The target is an MJ0042 family finger-like domain-containing protein from Variovorax, possibly a single domain of it.

Target sequence: MALEKMLEVLRERLDVEKARDSQKAVWQAFWNEAQKESGKPIPCPFCFVHTNQVNRIIPLPNEGKVARGRCEVCRNEYRWPDADA

Starting nanobody binder, numbered sequentially along the chain: EVQLVESGGGLVQTGGSLRLSCTASGSISRFNVMGWYRQVPGTQYELVAGITSSGSTVYEDSVKGRFTISRDNAKNTLYLQMNSLKPEDTGMYYCAGLNVRRFTMSWGQGTQVTVSS

In silico complex, binder last:
Amino acid sequence: MALEKMLEVLRERLDVEKARDSQKAVWQAFWNEAQKESGKPIPCPFCFVHTNQVNRIIPLPNEGKVARGRCEVCRNEYRWPDADA
Amino acid sequence: EVQLVESGGGLVQTGGSLRLSCTASGSISRFNVMGWYRQVPGTQYELVAGITSSGSTVYEDSVKGRFTISRDNAKNTLYLQMNSLKPEDTGMYYCAGLNVRRFTMSWGQGTQVTVSS
């Protein structure tokens, strides 16, 4: 499962968007709670930092072994390795 | 939609204390994460403190050791105890709640905190 790689990419995006440590911690807490829900929503880091809202990243078809997702609101795309796809 | 209402703001002198309360129209147990934000008009919102349903907390560096966030699910209330207040703590304070199942973030209307010299 590529959950660890997805998390790395999303956490890197929080850094790119200049999230403060407190913002990153709250986003992470929300992520941790979401992992308790089977097949559950992935919070967009861009929206969290810039709009103070939680919006869902929607999966897109893989491009080979690269998984993709797009935020349903801001439309930013995220990509991460998915070797088992 | 759950409504959040803040109270407890006011005018206080440097070194003073205030306790903010945030009451929900529904059960706050639905929020997996809650937090307090603050803003001086014309600036970005700053997360002050956050708390999970399990009680784990996070604080902005500028308030660590002075502010304490807590929640009481039985009273449907989130609290922010603010001690050793400084003029730079002046701002509008907002309560927010994050619900994983509904994938939503609810915001209150804000309560003003003013710290005078």
């Amino acid at each position: 499962m590529a959950l660890e790689k997805m998390l790395e990419v999303l956490r890197e995006r929080l850094d790119v968007e200049k999230a403060r440590d407190s913002q990153k911690a709250v986003w992470q807490a929300f992520w941790n709670e979401a992992q308790k829900e089977s097949g559950k929503p992935i919070p967009c880091p861009f929206c969290f930092v810039h709009t103070n809202q939680v919006n869902r990243i929607i999966p897109l078809p893989n491009e080979g072994k690269v998984a993709r997702g797009r935020c349903e609101v801001c439309r930013n795309e995220y990509r991460w390795p998915d070797a088992d796809a | 939609e759950v409504q959040l209402v803040e109270s407890g703001g006011g005018l206080v002198q440097t070194g003073g204390s205030l306790r903010l309360s945030c009451t929900a129209s529904g059960s706050i147990s639905r929020f997996n994460v809650m937090g307090w934000y603050r803003q001086v008009p014309g600036t970005q919102y700053e997360l002050v403190a956050g708390i999970t349903s399990s009680g784990s907390t996070v604080y902005e560096d500028s308030v660590k050791g002075r502010f304490t966030i807590s929640r009481d699910n039985a009273k449907n209330t989130l609290y922010l105890q603010m001690n050793s207040l400084k003029p730079e703590d002046t701002g509008m304070y907002y309560c927010a709640g994050l619900n994983v199942r509904r994938f939503t973030m609810s915001w209150g209307q804000g309560t003003q905190v003013t710290v005078s010299s």

All structures and binding effects described here come from computation, and none has been measured.

The first step is V33M in the binder's CDR1, where Val33 rests against the target's Ala29. The variant is predicted to lose affinity, so the starting design remains the reference, the best design so far. Methionine reaches the target's Val26 as well, but the binder's Trp107 stops packing on the target's Asn52. The longer chain may shift how the binder sits.

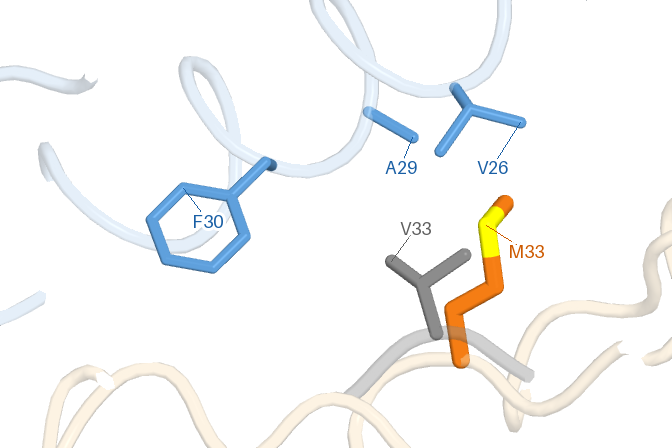
V33M near the target's Val26, Ala29 and Phe30, with the old side chain gray, the new one orange and target residues blue. These views use one predicted model apiece and draw its polar contacts as dashes; a bond that most other predictions lack is treated as absent in the text.

N99Y replaces a CDR3 asparagine that only grazes the target's Phe30. Relative to the reference, predicted binding deteriorates. Tyrosine makes no more contact than asparagine did, so the interface offers no explanation.

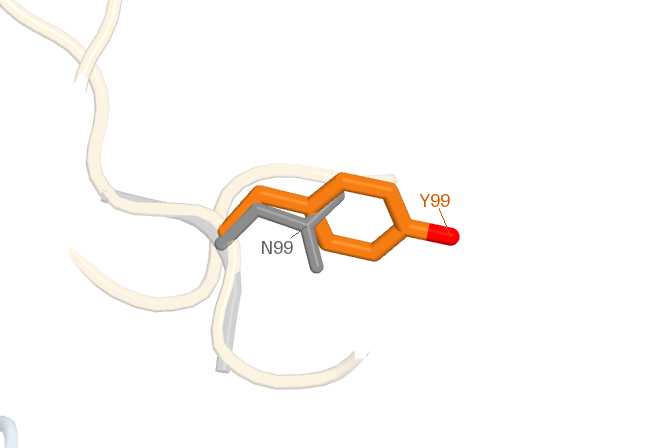
N99Y, with no target residue close enough to be drawn.

N32H/F103Y changes the binder's Asn32, which lies against the target's Glu33, and its Phe103, which fills a largely nonpolar pocket of the target's Phe30, Pro41, Ile42, Pro43, Val54, Asn55 and Arg56. With both in place, the binder is expected to fall far short of the reference. His32 adds a hydrogen bond to the target's Glu37, but Tyr103 keeps only Pro41 and Arg56. Lost pocket packing is a plausible cause, although this step cannot separate the swaps.

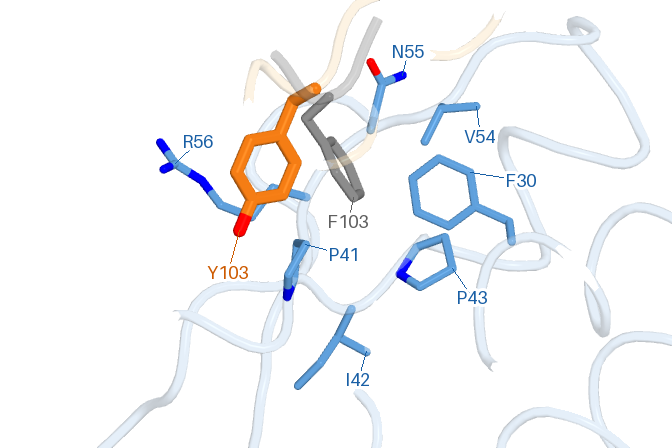
F103Y among the target's Phe30, Pro41, Ile42, Pro43, Val54, Asn55 and Arg56.

F103W puts a larger ring system into that same pocket. The variant loses much of its predicted affinity. Tryptophan touches the same target residues as phenylalanine, while the binder's Trp107 loses its packing on the target's Asn52. The bulk may be accommodated only at the expense of the surrounding fit.

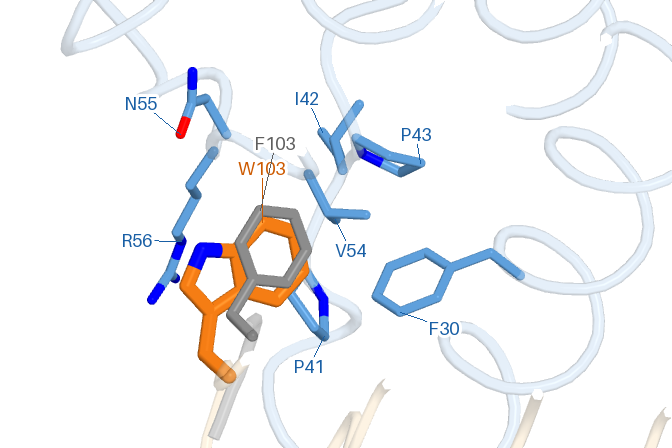
F103W in the target pocket that includes Phe30, Pro41, Val54 and Arg56.

N99Y/V100K/M105I alters CDR3 more widely. Alongside the peripheral Asn99, it replaces Val100, which packs on the target's Phe30, Glu33, Ala34 and Glu37, and Met105, which lies on the target's Asn52 and Gln53. Computed binding deteriorates sharply. No reliable bound arrangement emerges, so new contacts cannot be read. Lysine might seem to suit the nearby glutamates, but it also puts charge beside Phe30 and Ala34; its share of the loss is unknown.

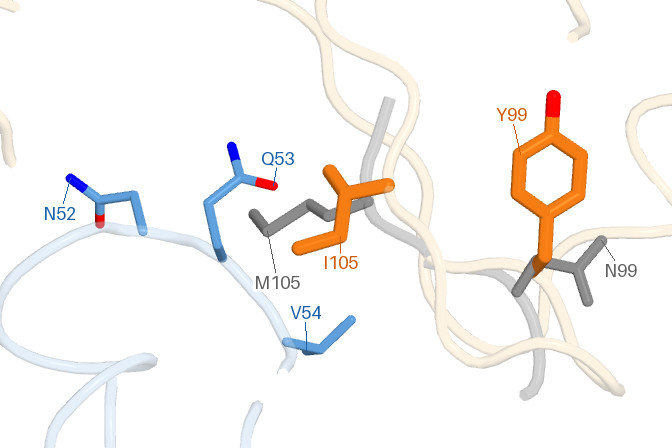
M105I and N99Y laid onto the earlier design's pose, with the target's Asn52, Gln53 and Val54.

V33S makes the binder residue facing the target's Ala29 smaller and polar. With this swap, the binder is predicted to underperform the reference by a wide margin. Its placement on the target becomes uncertain. Since methionine also fares worse, the position seems to call for a compact hydrophobic side chain.

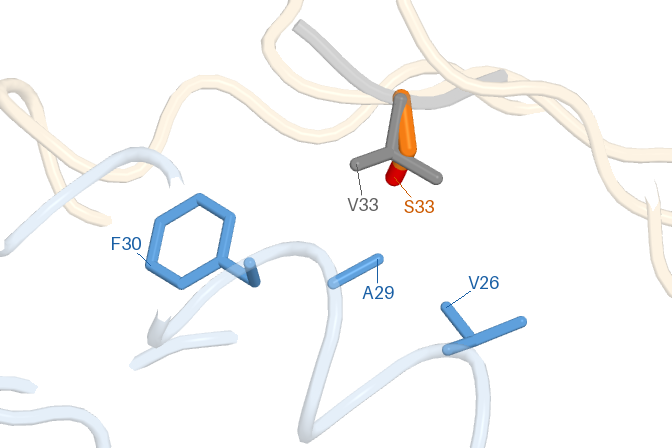
V33S laid onto the earlier design's pose, near the target's Val26, Ala29 and Phe30.

F103Y now appears alone, adding a hydroxyl to the ring that sits between the target's Phe30, Pro41 and Val54. The variant suffers a large loss of predicted affinity. Tyrosine hydrogen-bonds to the target backbone at Ile42, Asn55 and Arg56, but no longer packs on Ile42 or Pro43. Those bonds may not repay the cost of stripping water from the hydroxyl and repositioning the ring.

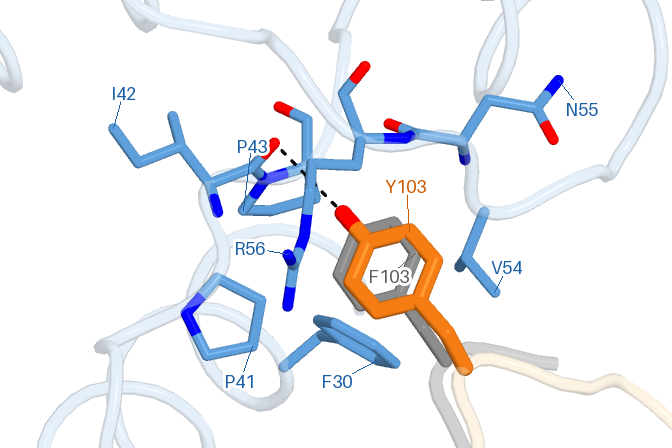
F103Y beside the target's Ile42, Pro43, Asn55 and Arg56.

N99Y/V100I revisits the binder's Asn99, at the edge of the target's Phe30, and lengthens Val100, which sits on the helix from Phe30 to Ala34. Relative to the reference, modelled binding drops steeply. Tyr99 finds no stable contact, and Ile100 trades the target's Glu33 for Pro41. The loss exceeds that of N99Y alone, suggesting that the extra carbon at position 100 is unwelcome in this combination.

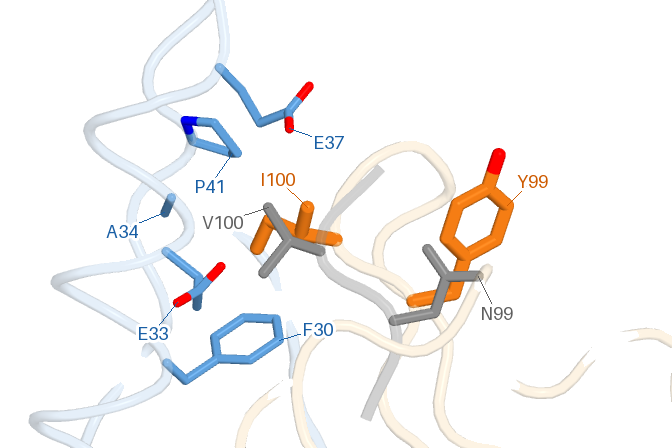
V100I and N99Y, with the target's Phe30, Glu33, Ala34, Glu37 and Pro41.

F103L exchanges the binder's pocket-filling ring for a branched aliphatic chain. With leucine there, the binder is expected to trail the reference. Contacts with the target's Phe30, Pro41, Val54 and Arg56 survive, while those with Ile42, Pro43 and Asn55 disappear. Leucine has suitable chemistry but perhaps too little reach.

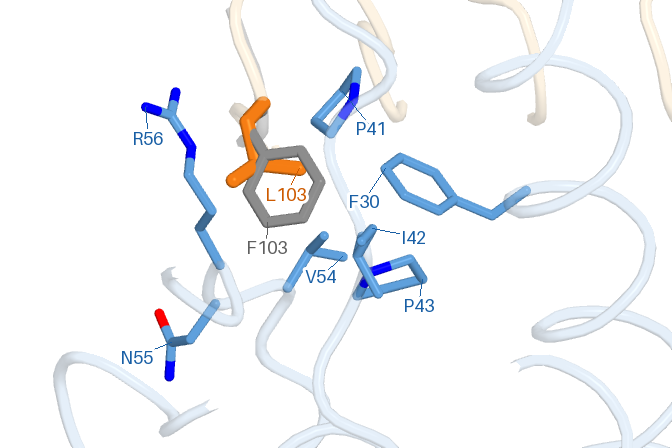
F103L among the target's Phe30, Pro41, Val54 and Arg56 and their neighbours.

N99R brings a long, charged chain to the binder position that brushes the target's Phe30. The variant is computed to lose affinity. Arginine remains just as peripheral and forms no salt bridge with the target. As with tyrosine, the cost may lie in the shape of the CDR3 loop itself.

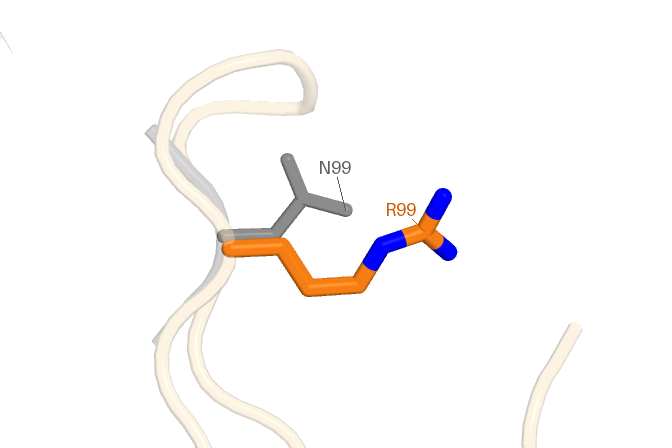
N99R, with no target residue near enough to show.

L98V/F103L shortens both the binder's Leu98, which packs on the target's Phe30, and Phe103, which meets the same ring from the pocket. Predicted binding deteriorates greatly. Val98 touches the target's Phe30 and Val54, but Leu103 now loses Phe30. The result is poorer than for F103L alone, so shrinking both residues probably leaves this hydrophobic centre underfilled.

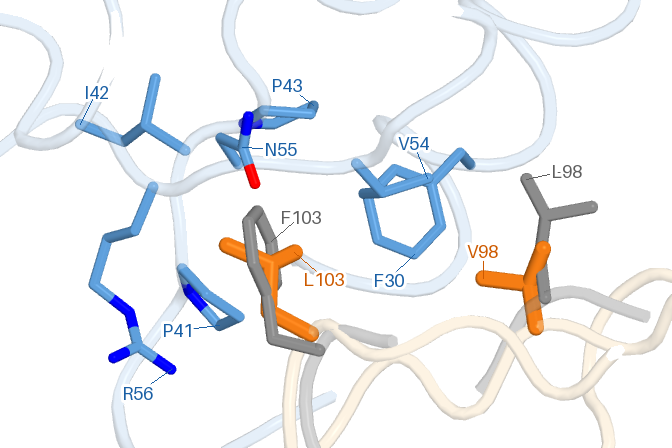
F103L and L98V, with the target's Phe30, Pro41, Val54 and Arg56.

N32R/L98Y/V100I enlarges binder residues along the target helix: Asn32 on Glu33, Leu98 on Phe30, and Val100 between Phe30 and Glu37. With these in place, the binder is predicted to underperform the reference. Arg32 forms salt bridges with the target's Glu33 and Glu37, and Tyr98 reaches its Val54. However, the binder's Ile100 and Phe103 both lose Phe30, and its Val33 moves from Ala29 to Phe30. Disturbed packing may outweigh the new charge pairs, though no single swap can be blamed.

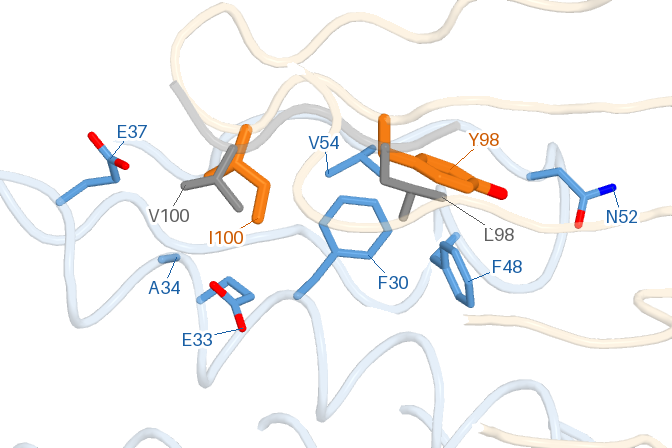
V100I and L98Y, with target residues including Phe30, Glu33, Ala34, Glu37 and Val54.

L98M gives the binder an unbranched chain where leucine meets the target's Phe30. The variant gains predicted affinity and becomes the reference. Met98 keeps Phe30 and extends to the target's Val26 and Phe48, while the binder's Val33 also picks up Phe30. A long, flexible hydrophobic chain seems able to fill space that leucine leaves open.

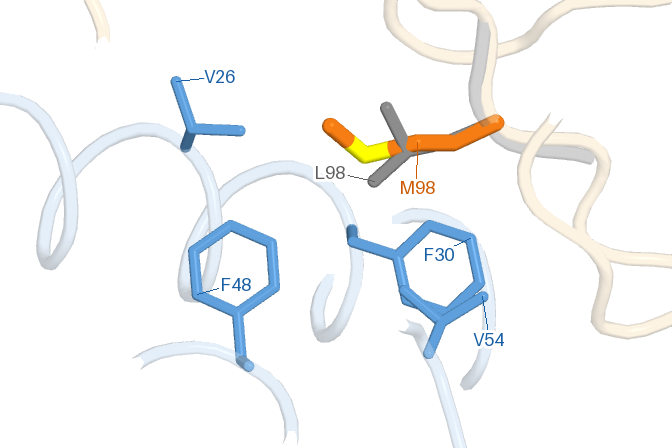
L98M among the target's Val26, Phe30, Phe48 and Val54.

N99S/F103M trims the binder's marginal Asn99 and replaces Phe103 in the pocket beside the target's Phe30. Relative to the new reference, computed binding improves, and both swaps are carried forward. Ser99 makes little contact. Met103 holds the target's Phe30, Pro41, Pro43, Val54 and Arg56, while the binder's Val100 gains Pro41 and its Met105 gains Val54. Methionine may offer more reach than leucine without the bulk of tyrosine or tryptophan, but serine could share the credit.

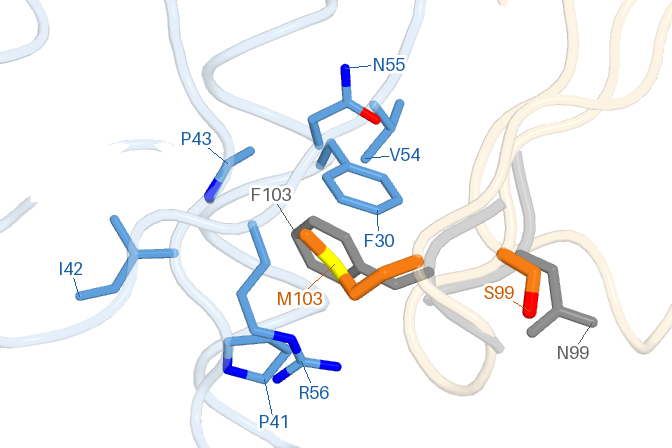
F103M and N99S, with target residues including Phe30, Pro41, Pro43, Val54 and Arg56.

S99L/V100Y enlarges the binder's Ser99, which skims the target's Phe30, and Val100, now nestled between the target helix and Pro41. With the pair in place, the binder is expected to bind far more weakly than the reference. It has no dependable docked position. Crowding is a reasonable guess, as every variant that enlarges either position has lost ground.

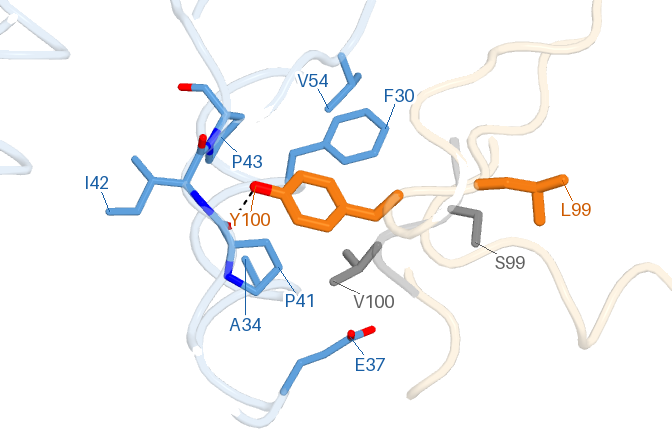
V100Y and S99L, with target residues including Phe30, Ala34, Glu37 and Pro41.

S54Y/M98L/M103Y changes the binder's CDR2 Ser54, which has no lasting target contact, and both methionines flanking the target's Phe30. The variant loses a great deal of predicted affinity. Tyr54 packs on the target's Glu33 and hydrogen-bonds to Lys36, but Leu98 retains only Phe30, and Tyr103 again trades Pro43 for backbone hydrogen bonds. Earlier steps make the CDR3 swaps the likely cause and leave the effect of Tyr54 unresolved.

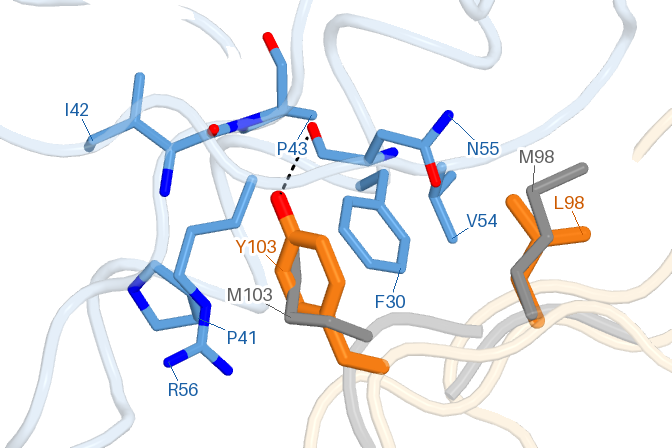
M103Y and M98L, with target residues including Phe30, Pro41, Ile42, Val54 and Asn55.

S53N alters a CDR2 serine with only a glancing contact to the target's Glu33. Predicted binding persists essentially unchanged, and the reference stays as it is. Asparagine is equally marginal, consistent with a rim position that tolerates either small polar residue.

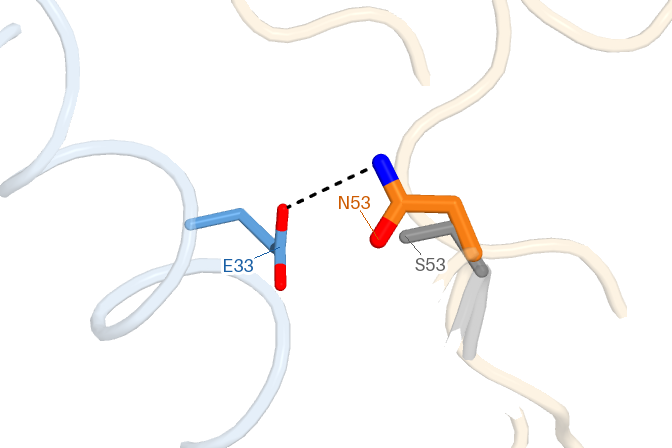
S53N near the target's Glu33.

T52S/S53N/V58G combines that swap with changes to the binder's Thr52, which brushes the target's Ala29, and Val58, which packs on its Ser22, Ala25 and Val26. With all of them in place, the binder is predicted to outbind the reference and takes its place. Ser52 packs on the target's Glu33, while Gly58 hardly touches Ala25. In the binder's framework, Leu47 gains a backbone hydrogen bond to the target's Ser22 and packing on Phe48, and Tyr37 meets the target's Asn52. Met103 loses the target's Val54, and Trp107 loses its backbone hydrogen bond. Less bulk in CDR2 may let the framework settle closer. S53N was neutral alone, which points to the other swaps without distinguishing between them.

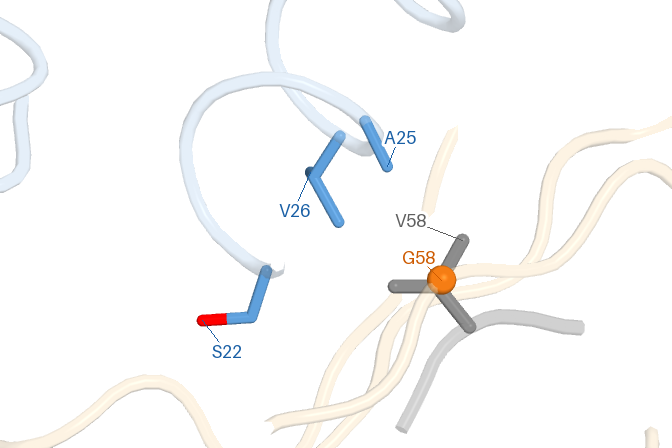
V58G beside the target's Ser22, Ala25 and Val26.

G50Y/S54Y places rings at the binder's Gly50, which only just reaches the target's Val26, and Ser54, at the fringe of its Glu33 and Lys36. The variant shows a large drop in predicted affinity. Tyr50 packs on the target's Ala25, Val26 and Ala29, and Tyr54 on Glu33 and Lys36. Yet the binder's Leu47 loses its hydrogen bond to Ser22 and its packing on Gln23, and its Tyr37 leaves the target's Asn52. The rings may prop the framework away from the target.

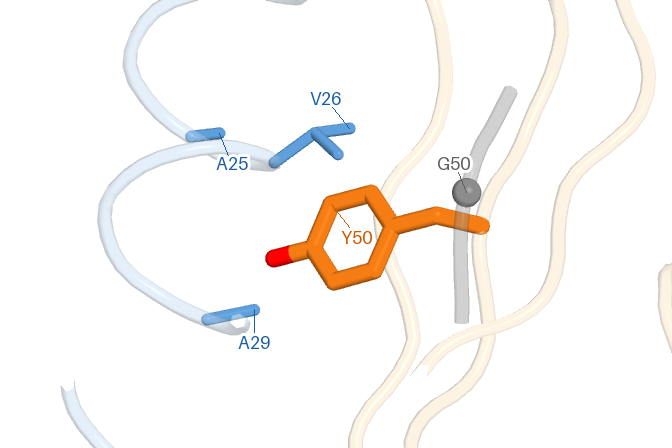
G50Y against the target's Ala25, Val26 and Ala29.

The best design overall carries T52S/S53N/V58G/L98M/N99S/F103M. It is predicted to bind far better than the starting nanobody, with a confidently modelled interface.

Final sequence: EVQLVESGGGLVQTGGSLRLSCTASGSISRFNVMGWYRQVPGTQYELVAGISNSGSTGYEDSVKGRFTISRDNAKNTLYLQMNSLKPEDTGMYYCAGMSVRRMTMSWGQGTQVTVSS

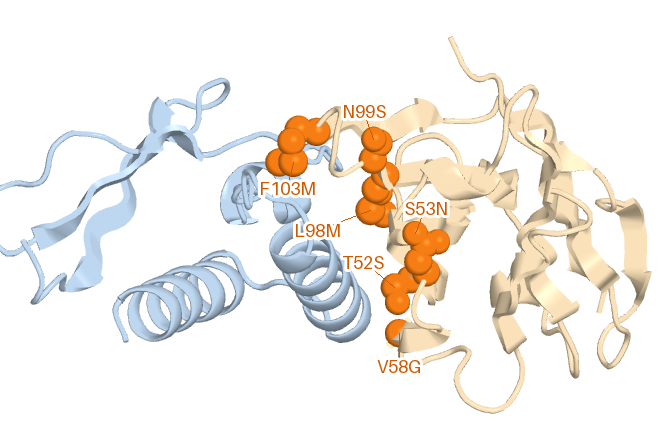
The whole final complex, with the target pale blue, the binder pale orange and the side chains that differ from the start as orange spheres.

The predictions favor a binder that surrounds the target's Phe30 with well-fitted nonpolar side chains. Methionine at binder position 98 reaches the target's Val26, Phe48 and Val54, and methionine at 103, paired with serine at 99, suits the pocket by Pro41, Pro43 and Arg56. Compact valines are preferred at binder positions 33 and 100, and small residues at 50, 52 and 58 appear to leave room for a close approach.

Around this centre, the favored design keeps the binder's Leu47 on the target helix near Ser22, its Glu60 paired with the target's Arg20, and its Tyr37, Met105 and Trp107 against the target's Asn52. These positions are not varied singly, and neither is the binder's Asp61, which sits near the like-charged Asp21 of the target.

The predictions argue against tyrosine, tryptophan or leucine at binder position 103, serine or methionine at 33, and added bulk at 99 and 100 or at 50 and 54 together. On this target, extra hydrogen bonds and salt bridges are not expected to compensate for disturbed hydrophobic packing.